User: The target is the abasic site processing protein.

Target sequence: MILKLYLHIGEFIPSWIDNVKQLETARKQGIPWLNARSETLLTSKMFRDAALNRRCLVLASHFYEWRHYKPEGAKKEIAYPYAIEVVDADYFYMAGIYNSYTNPDTGKILTSFAIITGPGNELMETVHSKKKRQPTILTEDLAWKWIMEELEEPEIKQIASYQLPSEYMTAYTIKKDFKTAADPLEPFEYEDLPPLDIAV

Starting minibinder: KNKVKFLKIPIPRTKNGKKKRPFIVFVVAPYDSDDDDDEVEARFRKIVKKFVKKLLKRLRKEDVDEVEIEMEFIE

Folding the sequences together gives this model.
């Protein structure tokens, strides 16, 4: 039977959550498990089983990161938002893992996911200046391997650790309030922010 | 807020009866509160259409006879 699936955005629900009370307790603790680090993916109690058995793709046209920079005369660092995209692509593939939680009272299934991350390339080290991370963005061939093939742990680690090079990515500044803007992807220039000095 | 849709692709059946592991694909697109439902759907449809074309090309290599794709709009 095909079932409707509902996704609660903003969390990866761990496999040990068995009922609504446990879920509510975890949410009150504010556990933001959207990202699974490739470096510890297969040793993490939270993520290991999903990496072995429940891999997914996350498709997007853009993602967002904040560059922290202190312009001359400012008292503290300012966060400048960037939209990032893959060159010559309408969308790109991110490696992900998922879990399903069934509400025992209603029978409804909540499917949640985490995005795999790794060390940032040269572009992302500038754009994501605080943490210098990037999502694991896969090529088309790696994306098919990730979700369709039976993979052993070394292959999972290798694909999860893939770093899309800077030359295949572009980043541009957007408005600080882009989440409520009429066009969230409209470019916006900041006079007090130096340009990205990354060669193609 | 960003909107997310997901595609559930059921276990494909090959011509020789060999089952493939089911897989899940999530699609994320930008969304603001001023967009109507038609504009939001068009943004998702653009990505989904291109992905499904590539998926079907890939599945022909696996001798898959048919695929059902379930898509749901979620918050």
């Amino acid at each position: 039977m095909i079932l409707k699936l509902y996704l609660h955005i903003g969390e990866f629900i761990p496999s040990w959550i068995d009922n609504v009370k446990q879920l509510e307790t975890a949410r009150k603790q504010g556990i933001p498990w959207l990202n699974a680090r490739s470096e510890t993916l297969l040793t993490s109690k939270m993520f290991r089983d999903a990496a072995l058995n429940r891999r997914c793709l996350v498709l997007a046209s853009h993602f967002y990161e904040w560059r922290h920079y202190k312009p001359e005369g400012a008292k503290k660092e300012i966060a400048y938002p960037y939209a990032i995209e893959v060159v010559d692509a309408d969308y790109f593939y991110m490696a992900g893992i998922y879990n399903s939680y069934t509400n025992p009272d209603t029978g409804k299934i909540l499917t949640s996911f985490a995005i795999i991350t790794g060390p940032g390339n040269e572009l992302m080290e500038t754009v994501h200046s605080k943490k210098k991370r990037q999502p694991t963005i896969l090529t088309e061939d790696l994306a098919w391997k990730w979700i369709m093939e039976e993979l052993e742990e070394p292959e999972i680690k290798q694909i999860a650790s893939y770093q899309l090079p800077s030359e295949y990515m572009t980043a541009y500044t957007i408005k600080k309030d882009f989440k409520t803007a009429a066009d969230p992807l409209e470019p916006f220039e900041y006079e007090d922010l130096p340009p990205l000095d990354i060669a193609v | 807020k960003n909107k997310v849709k997901f595609l559930k692709i059921p276990i494909p059946r090959t011509k020789n009866g060999k089952k493939k592991r089911p897989f899940i694909v999530f699609v994320v697109a930008p969304y603001d509160s001023d967009d109507d439902d038609d504009e939001v759907e068009a943004r998702f449809r653009k990505i989904v259409k291109k992905f499904v074309k590539k998926l079907l090309k890939r599945l022909r290599k696996e001798d898959v006879d048919e695929v059902e794709i379930e898509m749901e709009f979620i918050e």

Advisor: Every structure and binding outcome here is computed, and none is measured.

User: The first design is R21Y+V25L. Binder R21 hydrogen-bonds to the backbone of target I147, near the like-charged R55, while binder V25 touches target L57 and L59. Does it retain less affinity than the starting template?

Advisor: Yes, it is predicted to retain less. Y21 has no stable contact, L25 keeps the same partners, and the pose shifts. Losing the hydrogen bond may outweigh relieving the repulsion, or leucine may crowd its site.

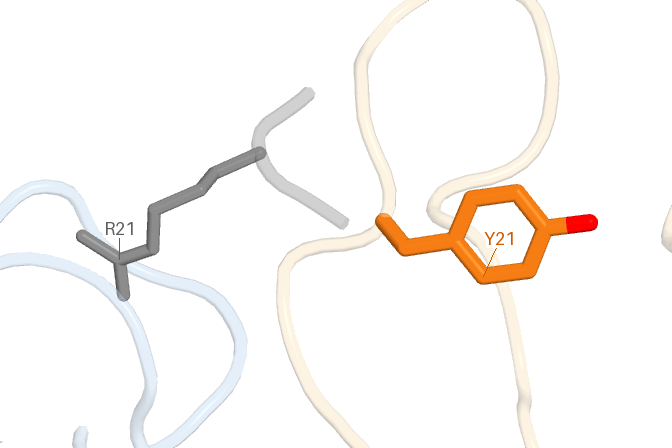
R21Y, with the old binder overlaid on the new pose, shows the old side chain in gray and the new in orange; target residues, blue elsewhere, are too distant to appear. Each close-up shows one of several predicted models, with close polar atoms joined by dashes; only those that persist from model to model count as bonds in the text.

User: Binder V28 pairs its backbone with target L59. Report the expected outcome of V28L.

Advisor: Likely comparable to the template, which stays. L28 keeps the pairing and reaches target V58 and A60, but binder R21 loses its hydrogen bond, perhaps offsetting the gain.

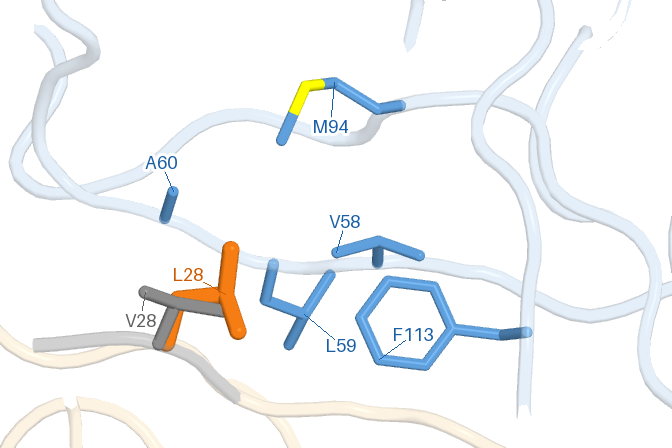
V28L is shown with target V58, L59 and A60.

User: Binder V25 sits against target L57 and L59, and R58, on the binder's helix, against target W144 and M148. How does V25A+R58V affect the favourability of binding?

Advisor: It drops sharply in the prediction, leaving no reliable pose. Both side chains shorten, which probably removes hydrophobic packing, though their effects cannot be separated.

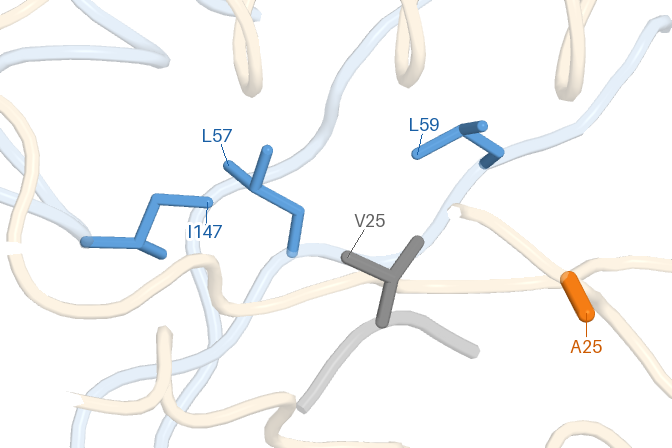
V25A is overlaid on the earlier pose beside target L57, L59 and I147.

User: Binder V28 bonds to target L59 through its backbone, and binder loop residue I74 touches target L7. After V28I+I74H, how well does it bind?

Advisor: Binding is predicted to be about as before, so neither mutation is kept. I28 adds target V58 and H74 still meets L7. Extra bulk at 28 again seems to bring little.

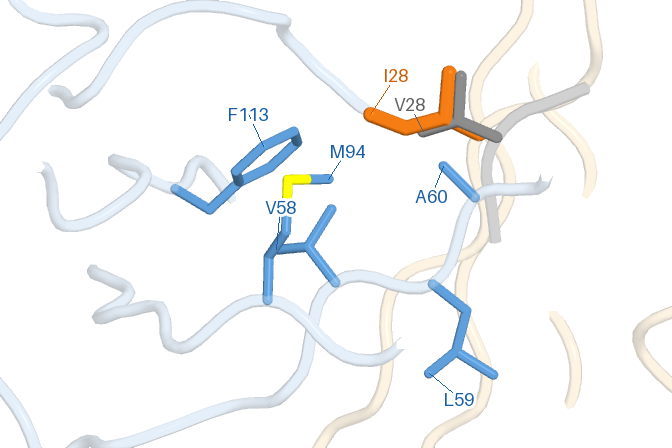
V28I appears beside target V58, L59 and A60.

User: Binder F23 contacts target I147 and M148, while the helix's F51 nestles among target L59, Y91, Y93 and W144. Does F23M+F51V retain less affinity?

Advisor: Yes, far less is predicted, and the binder cannot be placed with confidence. Valine is plausibly too small for that aromatic pocket, although F23M may contribute.

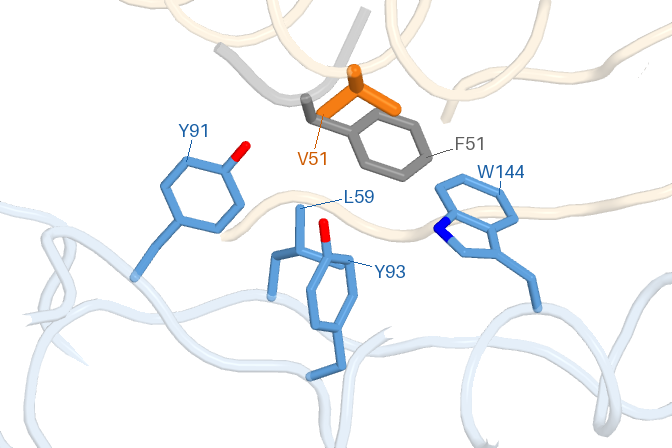
F51V is shown among target L59, Y91, Y93 and W144.

User: Binder K8 has no stable partner, and binder E70 touches target I2. What is the expected outcome of K8S+E70Y?

Advisor: Likely comparable, so the template stands. The pose moves, binder R21 loses its hydrogen bond, and neither new residue holds a contact. The I2 contact appears dispensable.

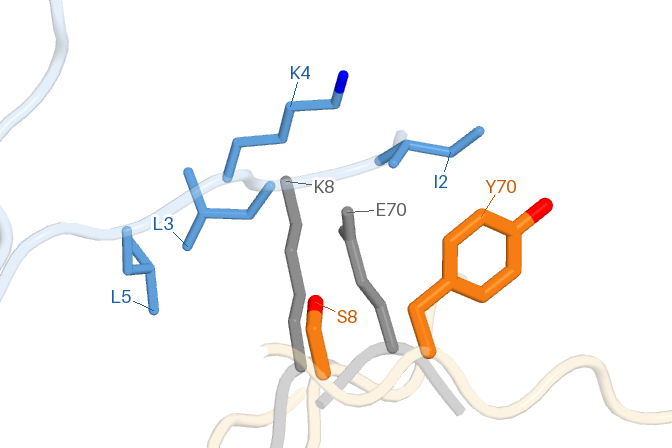
K8S+E70Y appears with target I2, L3, K4 and L5.

User: In the binder's loops, R13 makes no lasting contact and I74 rests on target L7. What does R13Y+I74L do to the favourability of binding?

Advisor: It goes up in the prediction, and this design becomes the template. Y13 finds no steady partner and L74 only grazes target T111, so their contacts do not explain it. The gain may come from a shifted pose, in which binder F6 meets target F113 and binder K8 hydrogen-bonds to target T111, although R21 loses its bond to target I147.

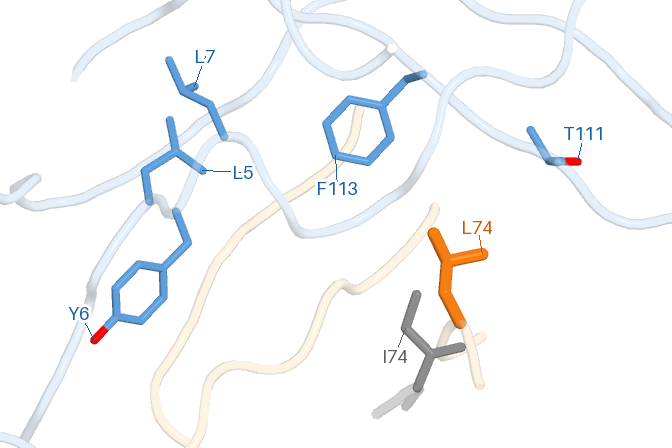
I74L is shown with target L7, T111 and F113.

User: Binder F26 pairs its backbone with target L57 and L59 and contacts C56, V58, Y98, T111 and F113. Binder K54 forms a salt bridge with target E140. How well does F26L+K54Y bind?

Advisor: Far less well, by the prediction, with no dependable pose. Leucine may underfill the site around 26 while tyrosine gives up the charge pair, and either could matter.

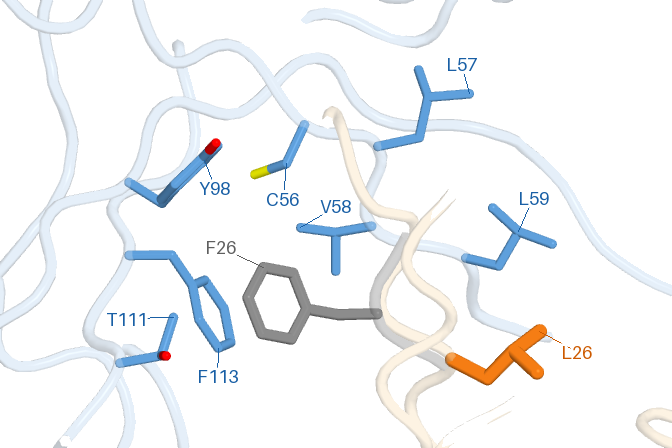
F26L appears among target C56, V58, Y98, T111 and F113.

User: Binder K3 lacks a steady contact, and the helix's L55 leans on target W144. Does K3F+L55V retain less affinity?

Advisor: Yes, computed affinity is much lower. F3 finds no partner and V55 still touches W144, but the pose shifts and binder R21 loses the template's hydrogen bond to the backbone of target N53. Shorter, beta-branched valine suits helices less well and may seat this one poorly, though it is not tested alone.

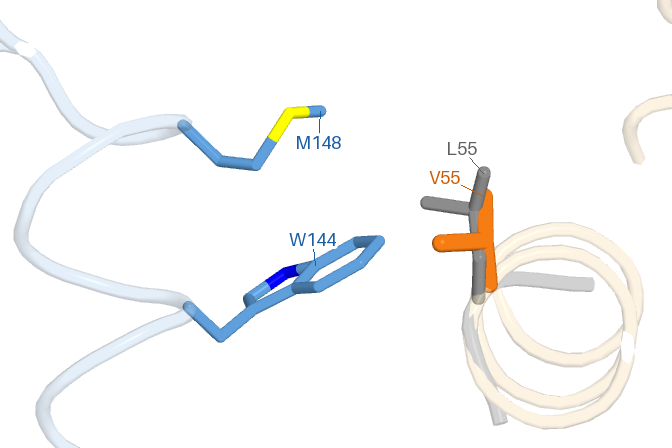
L55V is shown beside target W144 and M148.

User: K3I+F26I changes that same free lysine and the binder ring lying among target C56, V58, Y98, T111 and F113. Report the expected outcome.

Advisor: Likely greatly impaired. In a shifted pose, I3 has no stable contact, while I26 keeps the backbone bonds and target V58 and F113 but loses C56, Y98 and T111. This suggests that strand pairing cannot replace the ring's reach.

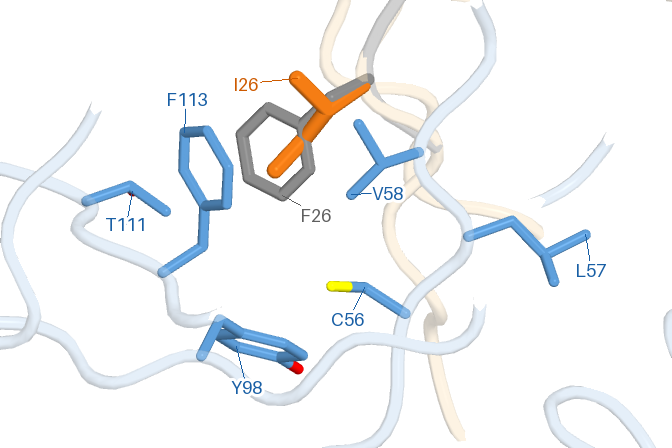
F26I appears with target C56, V58, Y98, T111 and F113.

User: Binder F51 now touches target L59, Y93 and W144, and binder R58 touches target W144 and M148. How does F51L+R58K affect the favourability of binding?

Advisor: Modelled favourability falls steeply, and no trustworthy pose emerges. Both mutations look conservative, but leucine may lack the flat surface this pocket favours. Lysine's share is unresolved.

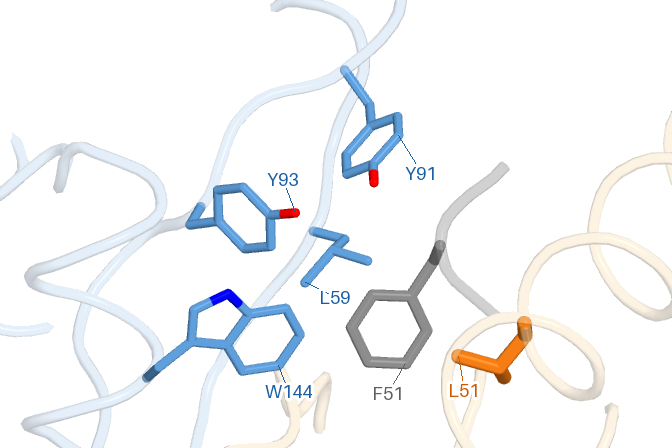
F51L is overlaid on the earlier pose among target L59, Y91, Y93 and W144.

User: F23, on the binder's second strand, lies against target I147 and M148. After F23L alone, how well does it bind?

Advisor: Better than before, according to the prediction, so F23L joins the template. L23 keeps both partners and perhaps fits their nonaromatic surface more comfortably. A ring is apparently unnecessary here, which casts more suspicion on F51V in the earlier pair.

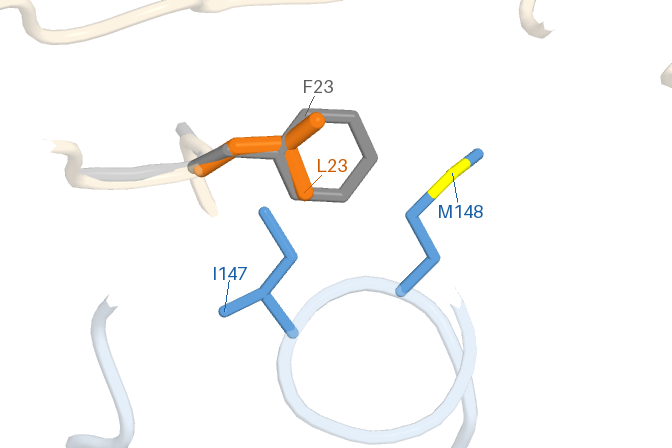
F23L is shown against target I147 and M148.

User: Binder K54 pairs its charge with target E140, and the binder's terminal E75 just brushes target I9. Does K54Y+E75S retain less affinity?

Advisor: Yes, it is expected to retain less. Y54 lies against E140 without a salt bridge, and S75 has no lasting contact. The lost charge pair is the likelier cause, since E75 touches so little.

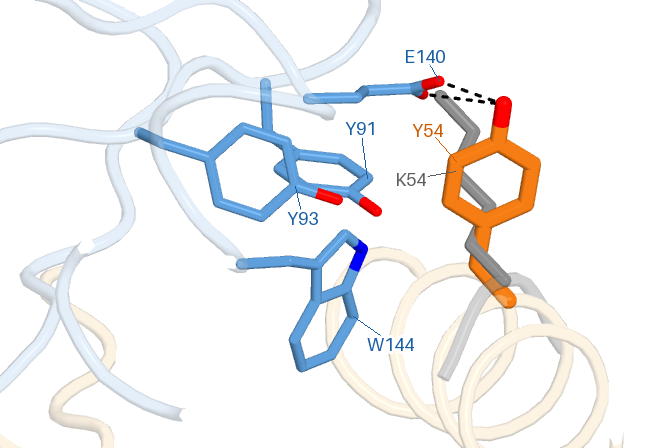
K54Y appears with target Y91, Y93, E140 and W144.

User: On the binder's first strand, F6 touches target I9 and F113, and K8 hydrogen-bonds to target T111. Give the expected outcome of F6V+K8H.

Advisor: Likely improved, and both mutations enter the template. V6 keeps F113, while H8 rests on T111 without the hydrogen bond. The pose shifts and binder V25 leaves target L57. These contacts do not explain the gain, and neither mutation can be credited alone.

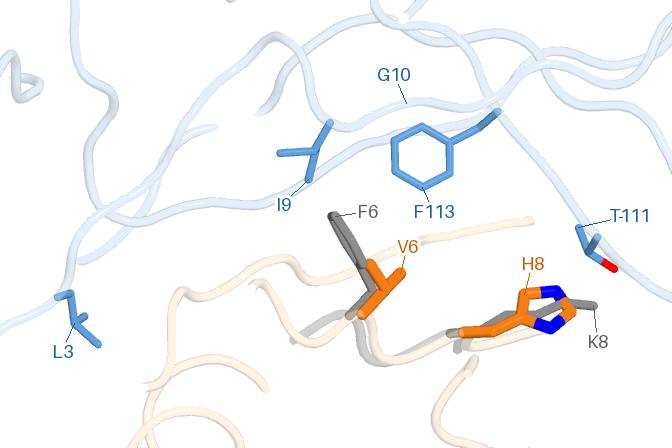
F6V+K8H is shown with target I9, T111 and F113.

User: Binder F26 still spans target C56, V58, Y98, T111 and F113, and binder R58 rests on target W144. How does favourability respond to F26I+R58K?

Advisor: It is predicted to go down. As the pose moves, K58 touches target W144 and M148, while I26 keeps its backbone bonds but again loses C56, Y98 and T111. That repeated loss points to the missing ring.

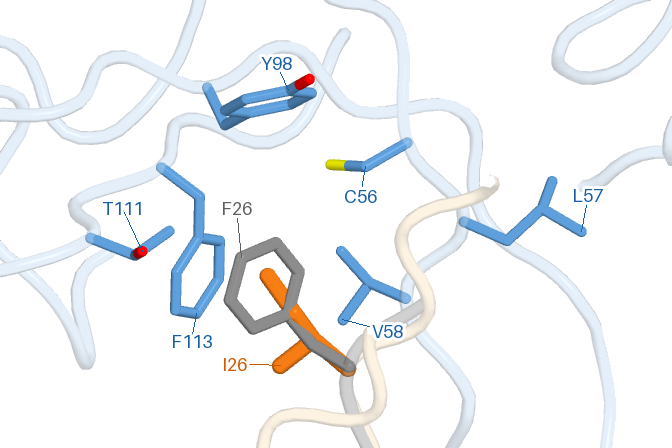
F26I is drawn among target C56, V58, Y98, T111 and F113.

User: Binder V27 touches target L59, and the helix's I47 touches target L59 and Y91. After V27I+I47M, how well does it bind?

Advisor: About as well as before in the prediction, so the template is unchanged. I27 keeps L59, and M47 keeps Y91 while trading L59 for target A60. This patch seems to tolerate modest hydrophobic swaps.

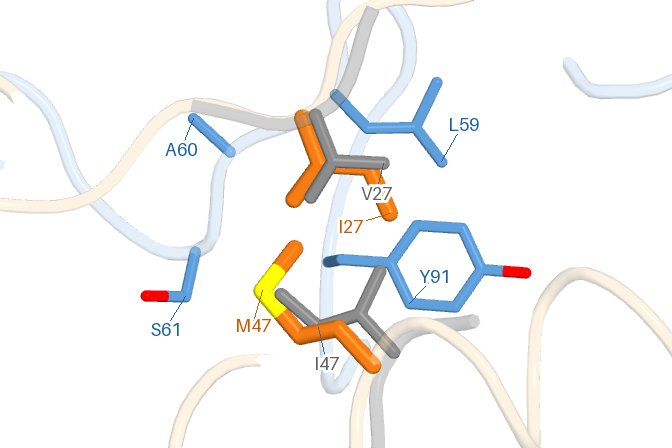
V27I+I47M appears beside target L59, A60 and Y91.

User: Which design is best overall?

Advisor: The one carrying F6V+K8H+R13Y+F23L+I74L, which has a confidently modelled interface and is predicted to bind far better than the start.

Final sequence: KNKVKVLHIPIPYTKNGKKKRPLIVFVVAPYDSDDDDDEVEARFRKIVKKFVKKLLKRLRKEDVDEVEIEMEFLE

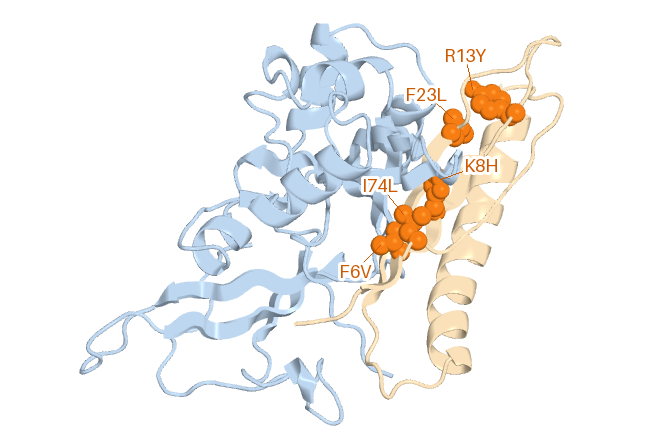
The final complex shows the target in pale blue and the binder in pale orange, with the mutated side chains as orange spheres.

User: What does this target want from a binder?

Advisor: The predictions favour a strand whose positions 24, 26 and 28 pair with the backbone of target L57 and L59. They favour phenylalanine at 26, reaching target C56, Y98 and T111, and leucine over phenylalanine at 23, against target I147 and M148. Nearby, binder I24 covers target C56 and Y98, and binder V25 and V27 cover target L59.

On the helix, they favour F51 in the pocket of target Y91, Y93 and W144, with binder L55 and a long side chain at 58 against W144. Binder K50 and K54 supply positive charges for target D90 and E140. At the edges, binder V6 and H8 together suit target F113 and T111, and binder R21 bonds to the target's backbone.

Extra bulk at 27 or 28 brings no predicted gain. Shrinking 26, 51 or 55, shortening 25 and 58 together, and placing tyrosine at 21 or 54 all look worth avoiding, though each warning rests on paired mutations.